Side-chain changes in a nanobody against a Hymenobacter CBM-cenC protein

The target, a CBM-cenC domain-containing protein from Hymenobacter: MKPLSLFAAVAFVTTLGSCSKDSSANLPEGTVTYNNFENVQGWGGANEPSVTTERAHSGKYSVITKPELDFGYTYVNTLGQMTGGKPKKITVSGWAWVPDKDANAALVVDIKHSPANGSQVFYGLLEMGRNVKKFGDWQEVNKTFDLPDSIASGNLCKVYMWRGSSPRPVYLDDVSIKIEK

The starting nanobody: QVQLQESGGGLVQTGGSLRLSCKASGRTFSKYAMAWSRQAPGKQREFVASISSRGVDTYYSGSVKGRFTVSRDNAKETVYLQMNDLKPEDSAVYYCAALRSGRPTPELKFYKYWGRGTQVTVSS

A model of the two together, with the target as the first chain:
């Protein structure tokens, strides 16, 4: 379990009618969402195939990709629901456990025109195997993407873990998404 | 495994149009995202367009957006590239590629299966 009740960190997620009660984390300004995978409601629940107890950076759970499981947890929301203004940058971060240099899974930012129109507006990739400082250990990774001027509030933003071509399990925990205007 | 064969290249005048096809053979074409790339003499291969396995998600490089359209017909196991308003700088060998993933990527290094290419030449 993370100290500071990070589930209540959904208080940094200003959704109508509900604030998370279980987070006390001091998260950077602009943080849209934070997920340590200990409370997985809203992220697919405890029955999500990519949630694992095999290893964790914090608490008991993390998410995994592996040869038979190409995609991990997917955060999905329109940009207008994520932020009140037109975003200029998006930063994704998390803690990755990468066994070796060939296990290059990625955290993907994929922004589509709308829920009904899947034309891509933006695609960005944080390659975990190229961004960890050490293999076989939990390492913090992050990447900031500049969003195109064509971005709009109705665009659908997806953030997810993707195995890519990795032949071995890769783990991700404590994922954060930050928007800058 | 997937084998890919491009067709439809040729010589066209500036401002003209061409439609490329890429026929796939092998198992489960419907599980593959597809991409088009091109390579001009002396230049590195560059991403042109990609399409998801279901045909819903597409992506275009900035140099072709608004002029080119990628599409697919899974029943015919074929991916297409409609190229309009062609310019001399579009001259290249065009390659199709396949990635065993429902979701495409503009990152060409992830595509494991490649066709042999078809030449497009745009005359001024």
């Amino acid at each position: 379990m993370k100290p500071l009740s990070l589930f209540a960190a959904v208080a940094f997620v200003t959704t109508l009618g509900s604030c998370s009660k279980d987070s006390s984390a001091n998260l950077p300004e602009g943080t849209v969402t934070y997920n340590n995978f200990e409370n997985v409601q809203g992220w697919g629940g405890a029955n999500e195939p990519s949630v694992t107890t095999e290893r964790a950076h914090s608490g008991k759970y993390s998410v995994i990709t592996k040869p038979e499981l190409d995609f991990g947890y997917t955060y999905v929301n329109t940009l207008g629901q994520m932020t009140g203004g037109k975003p200029k940058k998006i930063t994704v971060s998390g803690w990755a456990w990468v066994p070796d240099k060939d296990a290059n899974a990625a955290l993907v930012v994929d922004i589509k025109h709308s829920p009904a129109n899947g034309s891509q507006v933006f695609y960005g990739l944080l390659e975990m195997g190229r961004n960890v400082k050490k293999f076989g250990d939990w390492q913090e990774v992050n990447k900031t993407f500049d969003l195109p001027d064509s971005i709009a509030s109705g665009n659908l933003c997806k953030v997810y873990m993707w195995r890519g071509s990795s032949p071995r399990p890769v783990y991700l925990d404590d994922v954060s998404i930050k928007i800058e205007k | 495994q997937v084998q890919l064969q491009e067709s439809g290249g040729g010589l066209v005048q500036t401002g003209g149009s061409l439609r490329l096809s890429c026929k796939a053979s092998g198992r489960t074409f419907s599980k593959y995202a597809m991409a088009w790339s091109r390579q001009a003499p002396g230049k590195q291969r560059e991403f042109v367009a990609s399409i998801s396995s279901r045909g819903v998600d597409t992506y275009y490089s900035g140099s072709v957006k608004g002029r080119f359209t990628v599409s697919r017909d899974n029943a015919k196991e074929t991916v297409y590239l409609q190229m309009n308003d062609l310019k001399p700088e579009d001259s290249a060998v065009y390659y199709c590629a396949a990635l065993r993933s429902g979701r495409p990527t503009p990152e060409l290094k992830f595509y494991k299966y490649w066709g042999r290419g078809t030449q497009v030449t745009v005359s001024s």

The site lay mainly on the target's strands and loops, where the aromatic residues Phe71, Tyr123, Tyr160 and Trp162 were accompanied by Leu125 and the charged Lys112, Glu127 and Arg130. The nanobody met this surface with CDR3, while CDR2 lay by target Lys112, Gly118 and Gln120. Residues are numbered sequentially along each chain, not by an antibody scheme.

All structures and shifts in affinity described here were computed, not measured. Each mutant was made from the best design so far, the incumbent, and compared with it.

1. Y59V shortened a CDR2 tyrosine that rested against target Gln120. Predicted affinity was lower, and the starting design remained the incumbent. The mutant could not be placed reliably on the target. Valine may have been too short to cover the surface that the ring had reached.

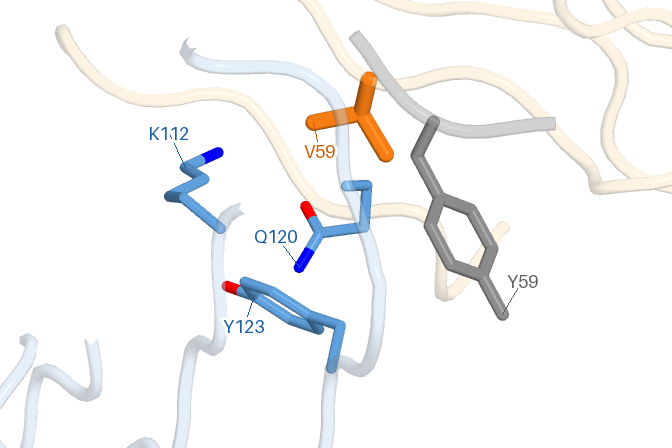
Y59V beside target Lys112, Gln120 and Tyr123, with the old side chain in gray, the new one in orange and target residues in blue. Only one of the repeated predictions is pictured each time, with dashes for its possible hydrogen bonds; only those that persist from model to model count as bonds in the text.

2. T105P replaced a CDR3 threonine that hydrogen-bonded to target Tyr123 and packed against both Tyr123 and Trp162. The change lowered predicted affinity and was discarded. No dependable binding geometry emerged. Proline has no hydroxyl or backbone NH and restricts the chain, so it probably could not reproduce threonine's mix of polar and nonpolar contact.

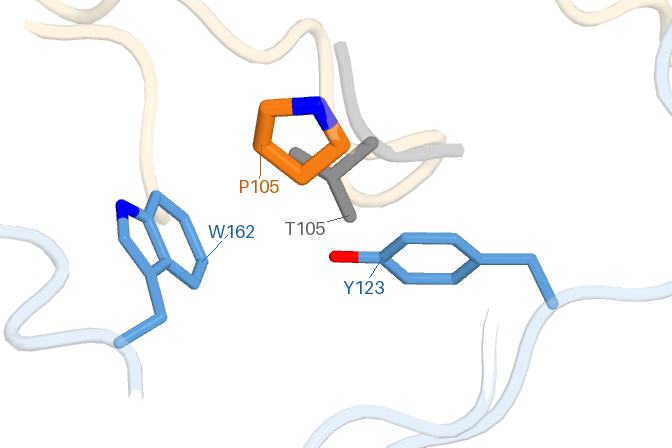
T105P with target Tyr123 and Trp162.

3. R103Y put an aromatic ring in place of the CDR3 arginine lying against target Phe71 and Tyr160. Predicted affinity fell, and Arg103 stayed. The modelled complex was too uncertain to show new contacts. Arginine can lay its flexible chain and flat, charged tip against aromatic rings, a fit that the stiffer, neutral tyrosine perhaps could not match.

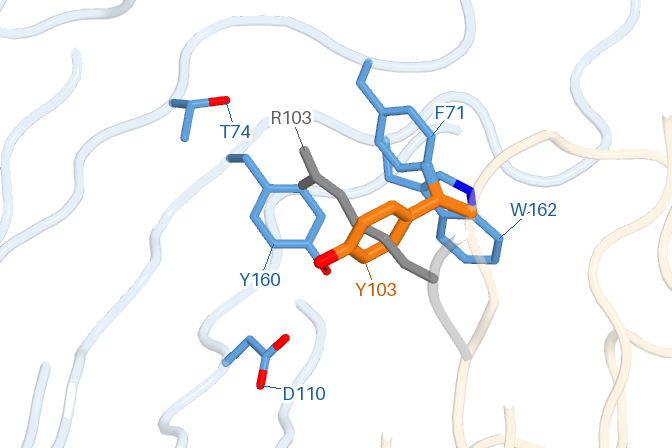
R103Y among target Phe71, Thr74, Asp110, Tyr160 and Trp162.

4. P106V exchanged the CDR3 proline that packed on target Tyr123 for another small hydrophobic residue. The mutant had lower predicted affinity and was set aside. Its position on the target was unresolved. Hydrophobicity alone seemed insufficient here, possibly because the proline ring also shaped the loop.

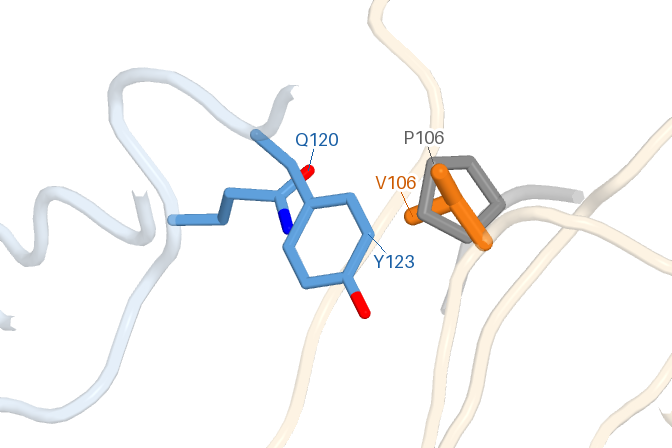
P106V near target Gln120 and Tyr123.

5. E107Y changed a CDR3 glutamate that only grazed target Leu125. Predicted affinity was much higher, and this mutant became the incumbent. Tyr107 packed against target Tyr123 and Leu125, while nanobody Tyr59 gained a hydrogen bond to target Asp110. The likely explanation was that a carboxylate, poorly suited to this largely nonpolar patch, had given way to a side chain able to cover it.

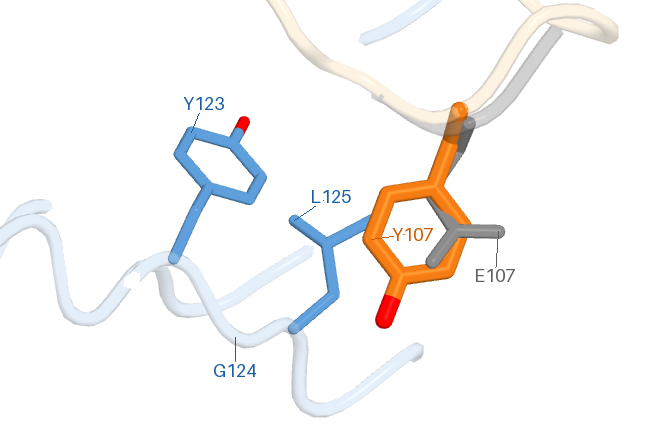
E107Y alongside target Tyr123, Gly124 and Leu125.

6. R103E reversed the charge of the nanobody arginine resting on target Phe71 and Tyr160. A much lower predicted affinity left the incumbent in place. No credible complex was obtained. Glutamate is shorter than arginine and cannot make cation–π interactions, and its negative charge probably suited the aromatic faces poorly.

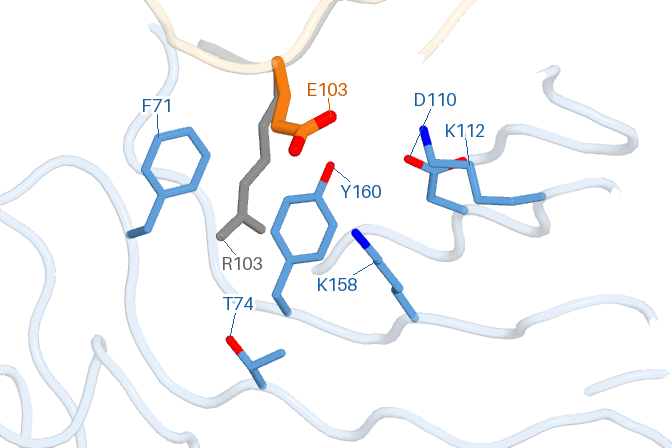
R103E with target Phe71, Thr74, Asp110, Lys112, Lys158 and Tyr160.

7. G102T added a side chain at a CDR3 glycine that had no persistent contact with the target. Predicted affinity rose, and the change was carried forward with E107Y. Thr102 merely brushed target Phe71, and nanobody Tyr59 lost its hydrogen bond to target Asp110 and its packing on Tyr123. These contacts did not explain the gain, although replacing glycine may have steadied the loop.

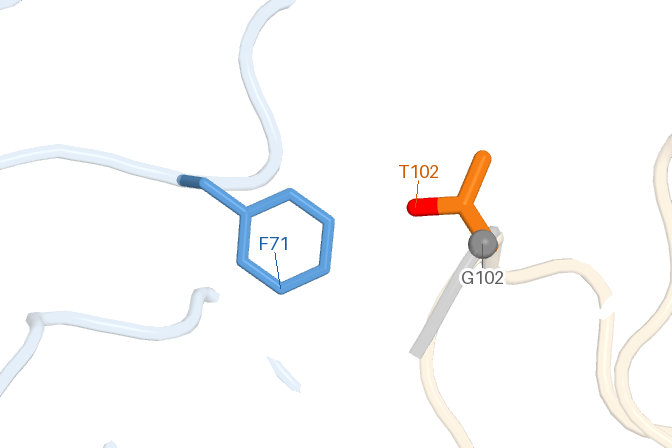
G102T next to target Phe71.

8. S101N enlarged a CDR3 serine that made only glancing contact with target Phe71 and Trp162. With higher predicted affinity, the mutant took over as incumbent, now carrying E107Y, G102T and S101N. Asn101 packed against target Asp70 and Trp162 and hydrogen-bonded to Trp162 and the backbone of Gly164. The backbones of nanobody Arg100, Thr102 and Arg103 also gained hydrogen bonds, to target Arg163, Asp70 and Trp162 respectively, while the backbone bond between nanobody Thr58 and target Gln120 was lost. The longer amide, both a donor and an acceptor, appeared to seat this whole stretch of CDR3.

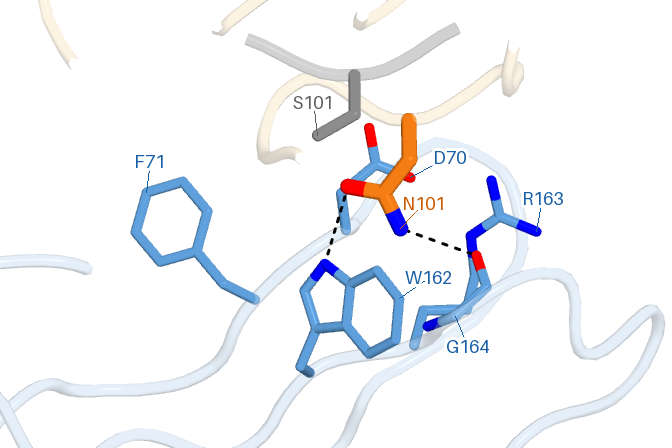
S101N among target Asp70, Phe71, Trp162, Arg163 and Gly164.

9. P106Q placed a flexible polar residue where the nanobody's proline met target Tyr123. Predicted affinity was lower, so proline was retained. Gln106 still packed on Tyr123, and nanobody Arg100 gained a salt bridge to target Glu68, so the contacts gave no clear cause. Taken with P106V, the result suggested that proline's rigid ring mattered more than simply touching the tyrosine.

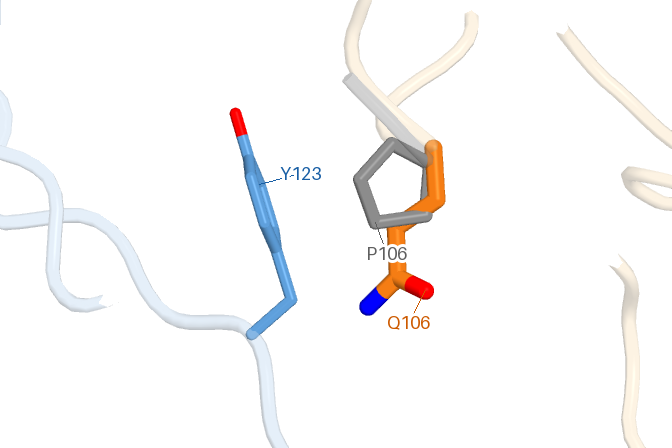
P106Q beside target Tyr123.

10. L99A trimmed the CDR3 leucine that lay against target Trp162 and Ser165. Predicted affinity dropped sharply, and the change was rejected. The nanobody no longer took up a well-defined position. A methyl group probably left unfilled the space that leucine had occupied beside the tryptophan.

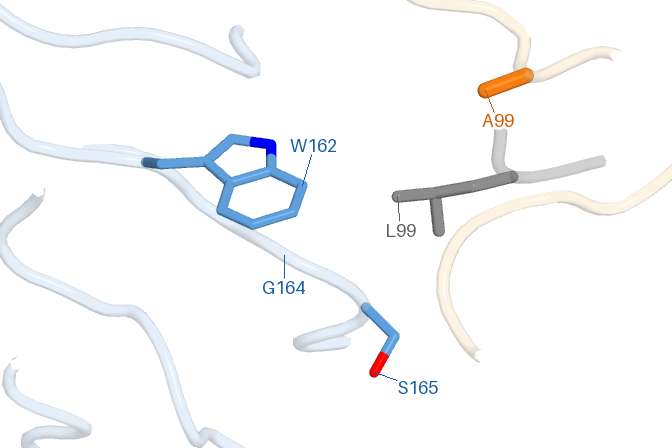
L99A with target Trp162, Gly164 and Ser165.

11. P104D introduced an acid at a CDR3 proline that lightly touched target Tyr123 and Trp162. The mutant was much lower in predicted affinity and was not kept. Asp104 just reached Tyr123. The backbone bond from nanobody Thr58 to target Gln120 returned, but nanobody Arg100 lost its bond to target Arg163, and Asn101 lost both its packing on target Asp70 and its bond to Gly164. Proline had probably held its neighbours in position despite making little contact itself.

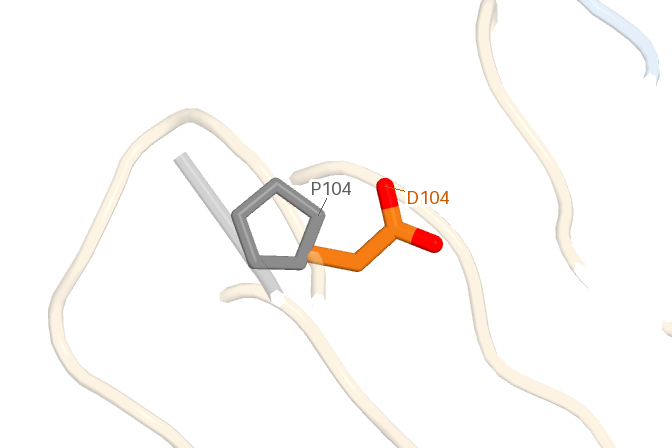
P104D, with no target residue close enough to be drawn.

12. K31N removed a positive charge from CDR1, at a lysine with no lasting target contact. Predicted affinity was essentially unchanged, and the incumbent stood. Asn31 did not engage the target either, which suggested that this position contributed little to the interface.

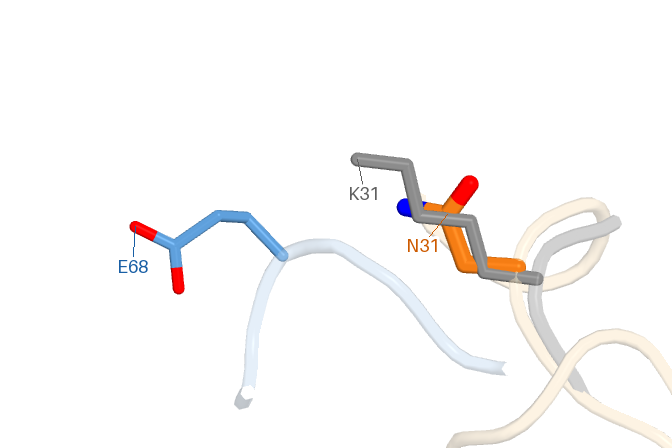
K31N in the vicinity of target Glu68.

13. R103P replaced the nanobody arginine that packed on target Phe71 and Tyr160 and now also hydrogen-bonded through its backbone to Trp162. The prediction was for much lower affinity, and the mutant was dropped. Its binding mode could not be established. Proline removed the long side chain and constrained the backbone, so it may have disturbed both kinds of contact.

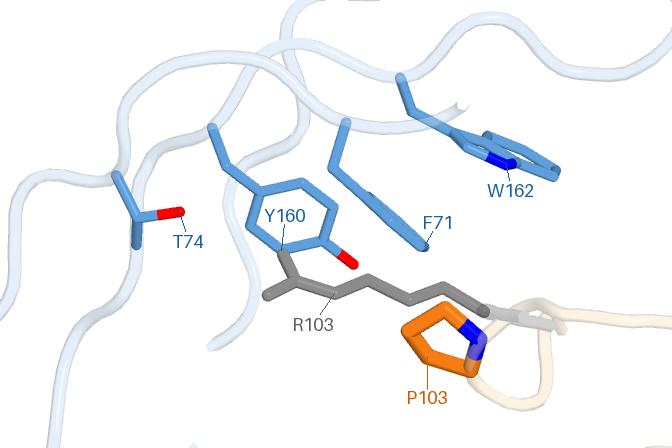
R103P amid target Phe71, Thr74, Tyr160 and Trp162.

14. R103T put a short polar residue at the same position, where arginine's side chain met target Phe71 and Tyr160 and its backbone met Trp162. Predicted affinity was lower, and Arg103 was kept. Thr103 preserved the backbone hydrogen bond but no longer packed on Phe71 or Tyr160. Together with the tyrosine, glutamate and proline mutants, this pointed to a preference for a long, flexible, positively charged side chain.

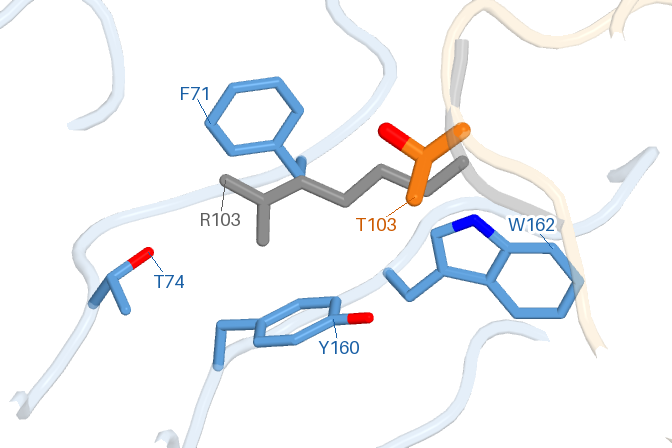
R103T with target Phe71, Thr74, Tyr160 and Trp162.

15. Y107R exchanged the nanobody tyrosine covering target Tyr123 and Leu125 for arginine. The two designs had about the same predicted affinity, and Tyr107 remained. Arg107 packed on Tyr123 and hydrogen-bonded to its backbone, although packing on Leu125 disappeared, as did that of nanobody Phe110 on target Glu127. An aromatic ring therefore seemed optional. What tyrosine and arginine shared, unlike the original glutamate, was the reach to lie along Tyr123 and the absence of negative charge.

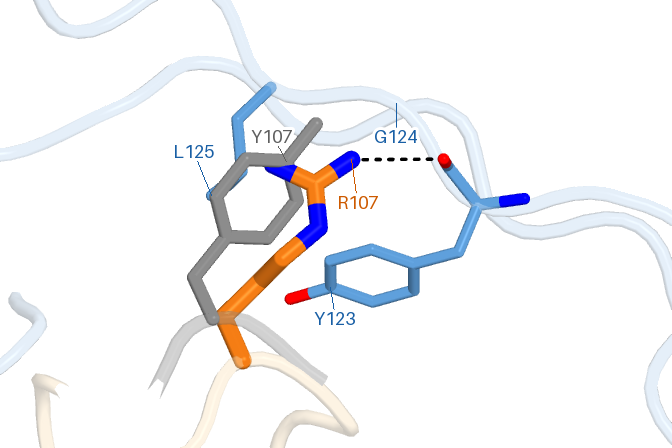
Y107R alongside target Tyr123, Gly124 and Leu125.

16. T102V substituted a methyl group for the hydroxyl of the nanobody threonine whose backbone hydrogen-bonded to target Asp70. Predicted affinity was much lower, and threonine was retained. Val102 packed on target Phe71 instead, nanobody Phe110 gained contact with target Gly164, and the Thr58 backbone bond to target Gln120 reappeared. However, nanobody Arg100 lost its bond to target Arg163, and Asn101 lost its packing on target Asp70 and its bond to Trp162. Since valine and threonine are similar in shape, polarity probably mattered: the more hydrophobic side chain may have drawn the loop toward Phe71 and out of its hydrogen-bond network.

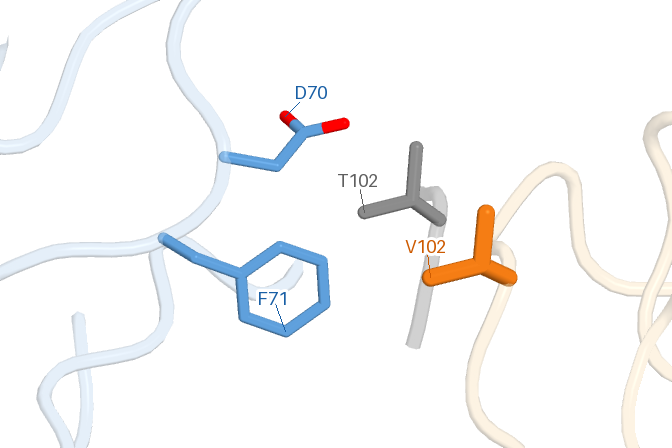
T102V between target Asp70 and Phe71.

17. D57E lengthened a CDR2 aspartate that had formed a salt bridge with target Lys112 in the starting design but scarcely reached it in the incumbent. Predicted affinity hardly moved, and the change was not adopted. Glu57 formed a salt bridge with target Lys158. Such a pair may bring little net benefit when both partners can otherwise be solvated by water.

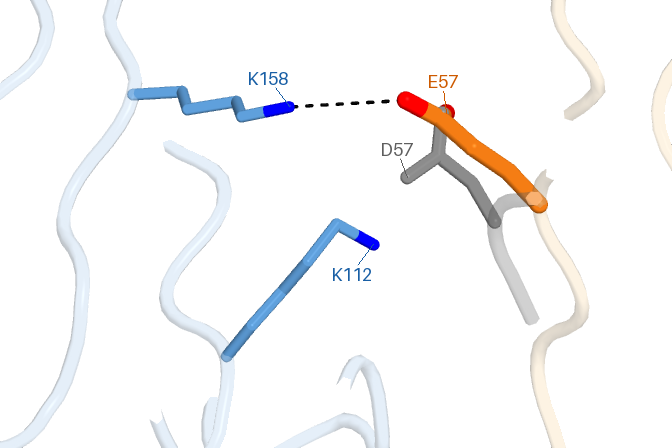
D57E near target Lys112 and Lys158.

18. F110Q replaced the CDR3 phenylalanine that packed against target Glu127 and Trp162. A large fall in predicted affinity left the incumbent unchanged. Gln110 still touched Trp162 and hydrogen-bonded to target Glu127, Ser165 and the backbones of Asn104 and Ser165. Nanobody Arg100, Tyr107 and Lys112 gained contacts with target Glu68, Leu125 and Ser165 respectively. Against this, nanobody Arg103 lost its packing on target Tyr160 and its backbone bond to Trp162, and nanobody Lys109 lost its salt bridge to target Glu127. The new polar contacts apparently could not repay the loss of the aromatic ring and the disturbance along the loop.

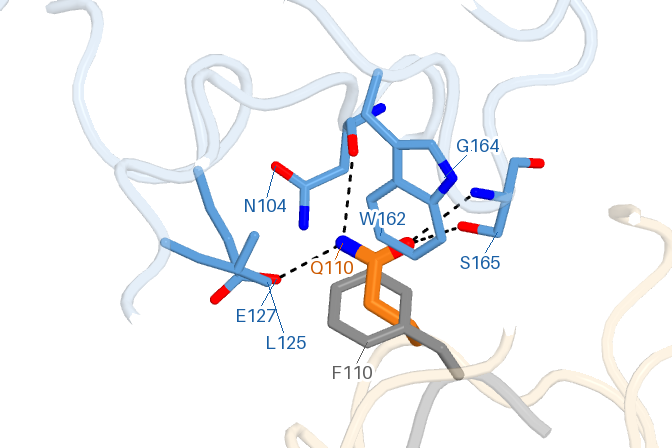
F110Q among target Asn104, Leu125, Glu127, Trp162, Gly164 and Ser165.

The best design overall was mutant 8, S101N+G102T+E107Y. Its predicted affinity was much higher than that of the starting nanobody, and its interface was modelled with confidence.

The final nanobody: QVQLQESGGGLVQTGGSLRLSCKASGRTFSKYAMAWSRQAPGKQREFVASISSRGVDTYYSGSVKGRFTVSRDNAKETVYLQMNDLKPEDSAVYYCAALRNTRPTPYLKFYKYWGRGTQVTVSS

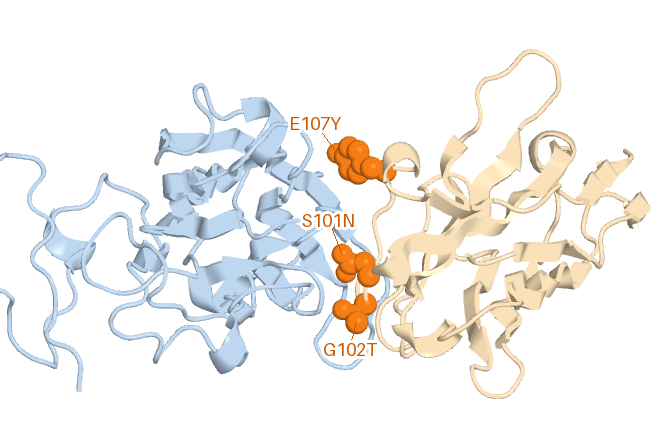
The whole final complex, with the target in pale blue, the nanobody in pale orange and the side chains that differ from the start as orange spheres.

The predictions favored a nanobody whose CDR3 closely surrounded target Trp162 and covered Tyr123. Leu99 and Phe110 supplied bulky hydrophobic packing against the tryptophan, and the small polar Thr105 bridged the two rings. Position 107 called for a large side chain without negative charge, tyrosine or arginine, along target Tyr123. Position 103 favored arginine against target Phe71 and Tyr160. Asn101 and Thr102 provided the compact polar residues that accompanied hydrogen bonding to target Asp70 and the Trp162–Gly164 segment, and Pro104 and Pro106 probably maintained the loop's shape.

Outside CDR3, the predictions favored keeping Tyr59, which lay on target Gln120 and Tyr123 in the final model. Framework Lys65 bonded to the backbone of target Gln120, and CDR3 Lys109 paired with target Glu127 despite the like charge of target Arg130 nearby, but neither was varied. Positions 31 and 57 tolerated the changes tried.

The predictions argued against acids at nanobody positions 103, 104 and 107, against removing the loop's prolines or adding them at 103 or 105, and against shrinking Tyr59 or Leu99. They also disfavored valine at 102 and a polar replacement for Phe110, where new contacts came at the expense of those holding the rest of CDR3 on the target.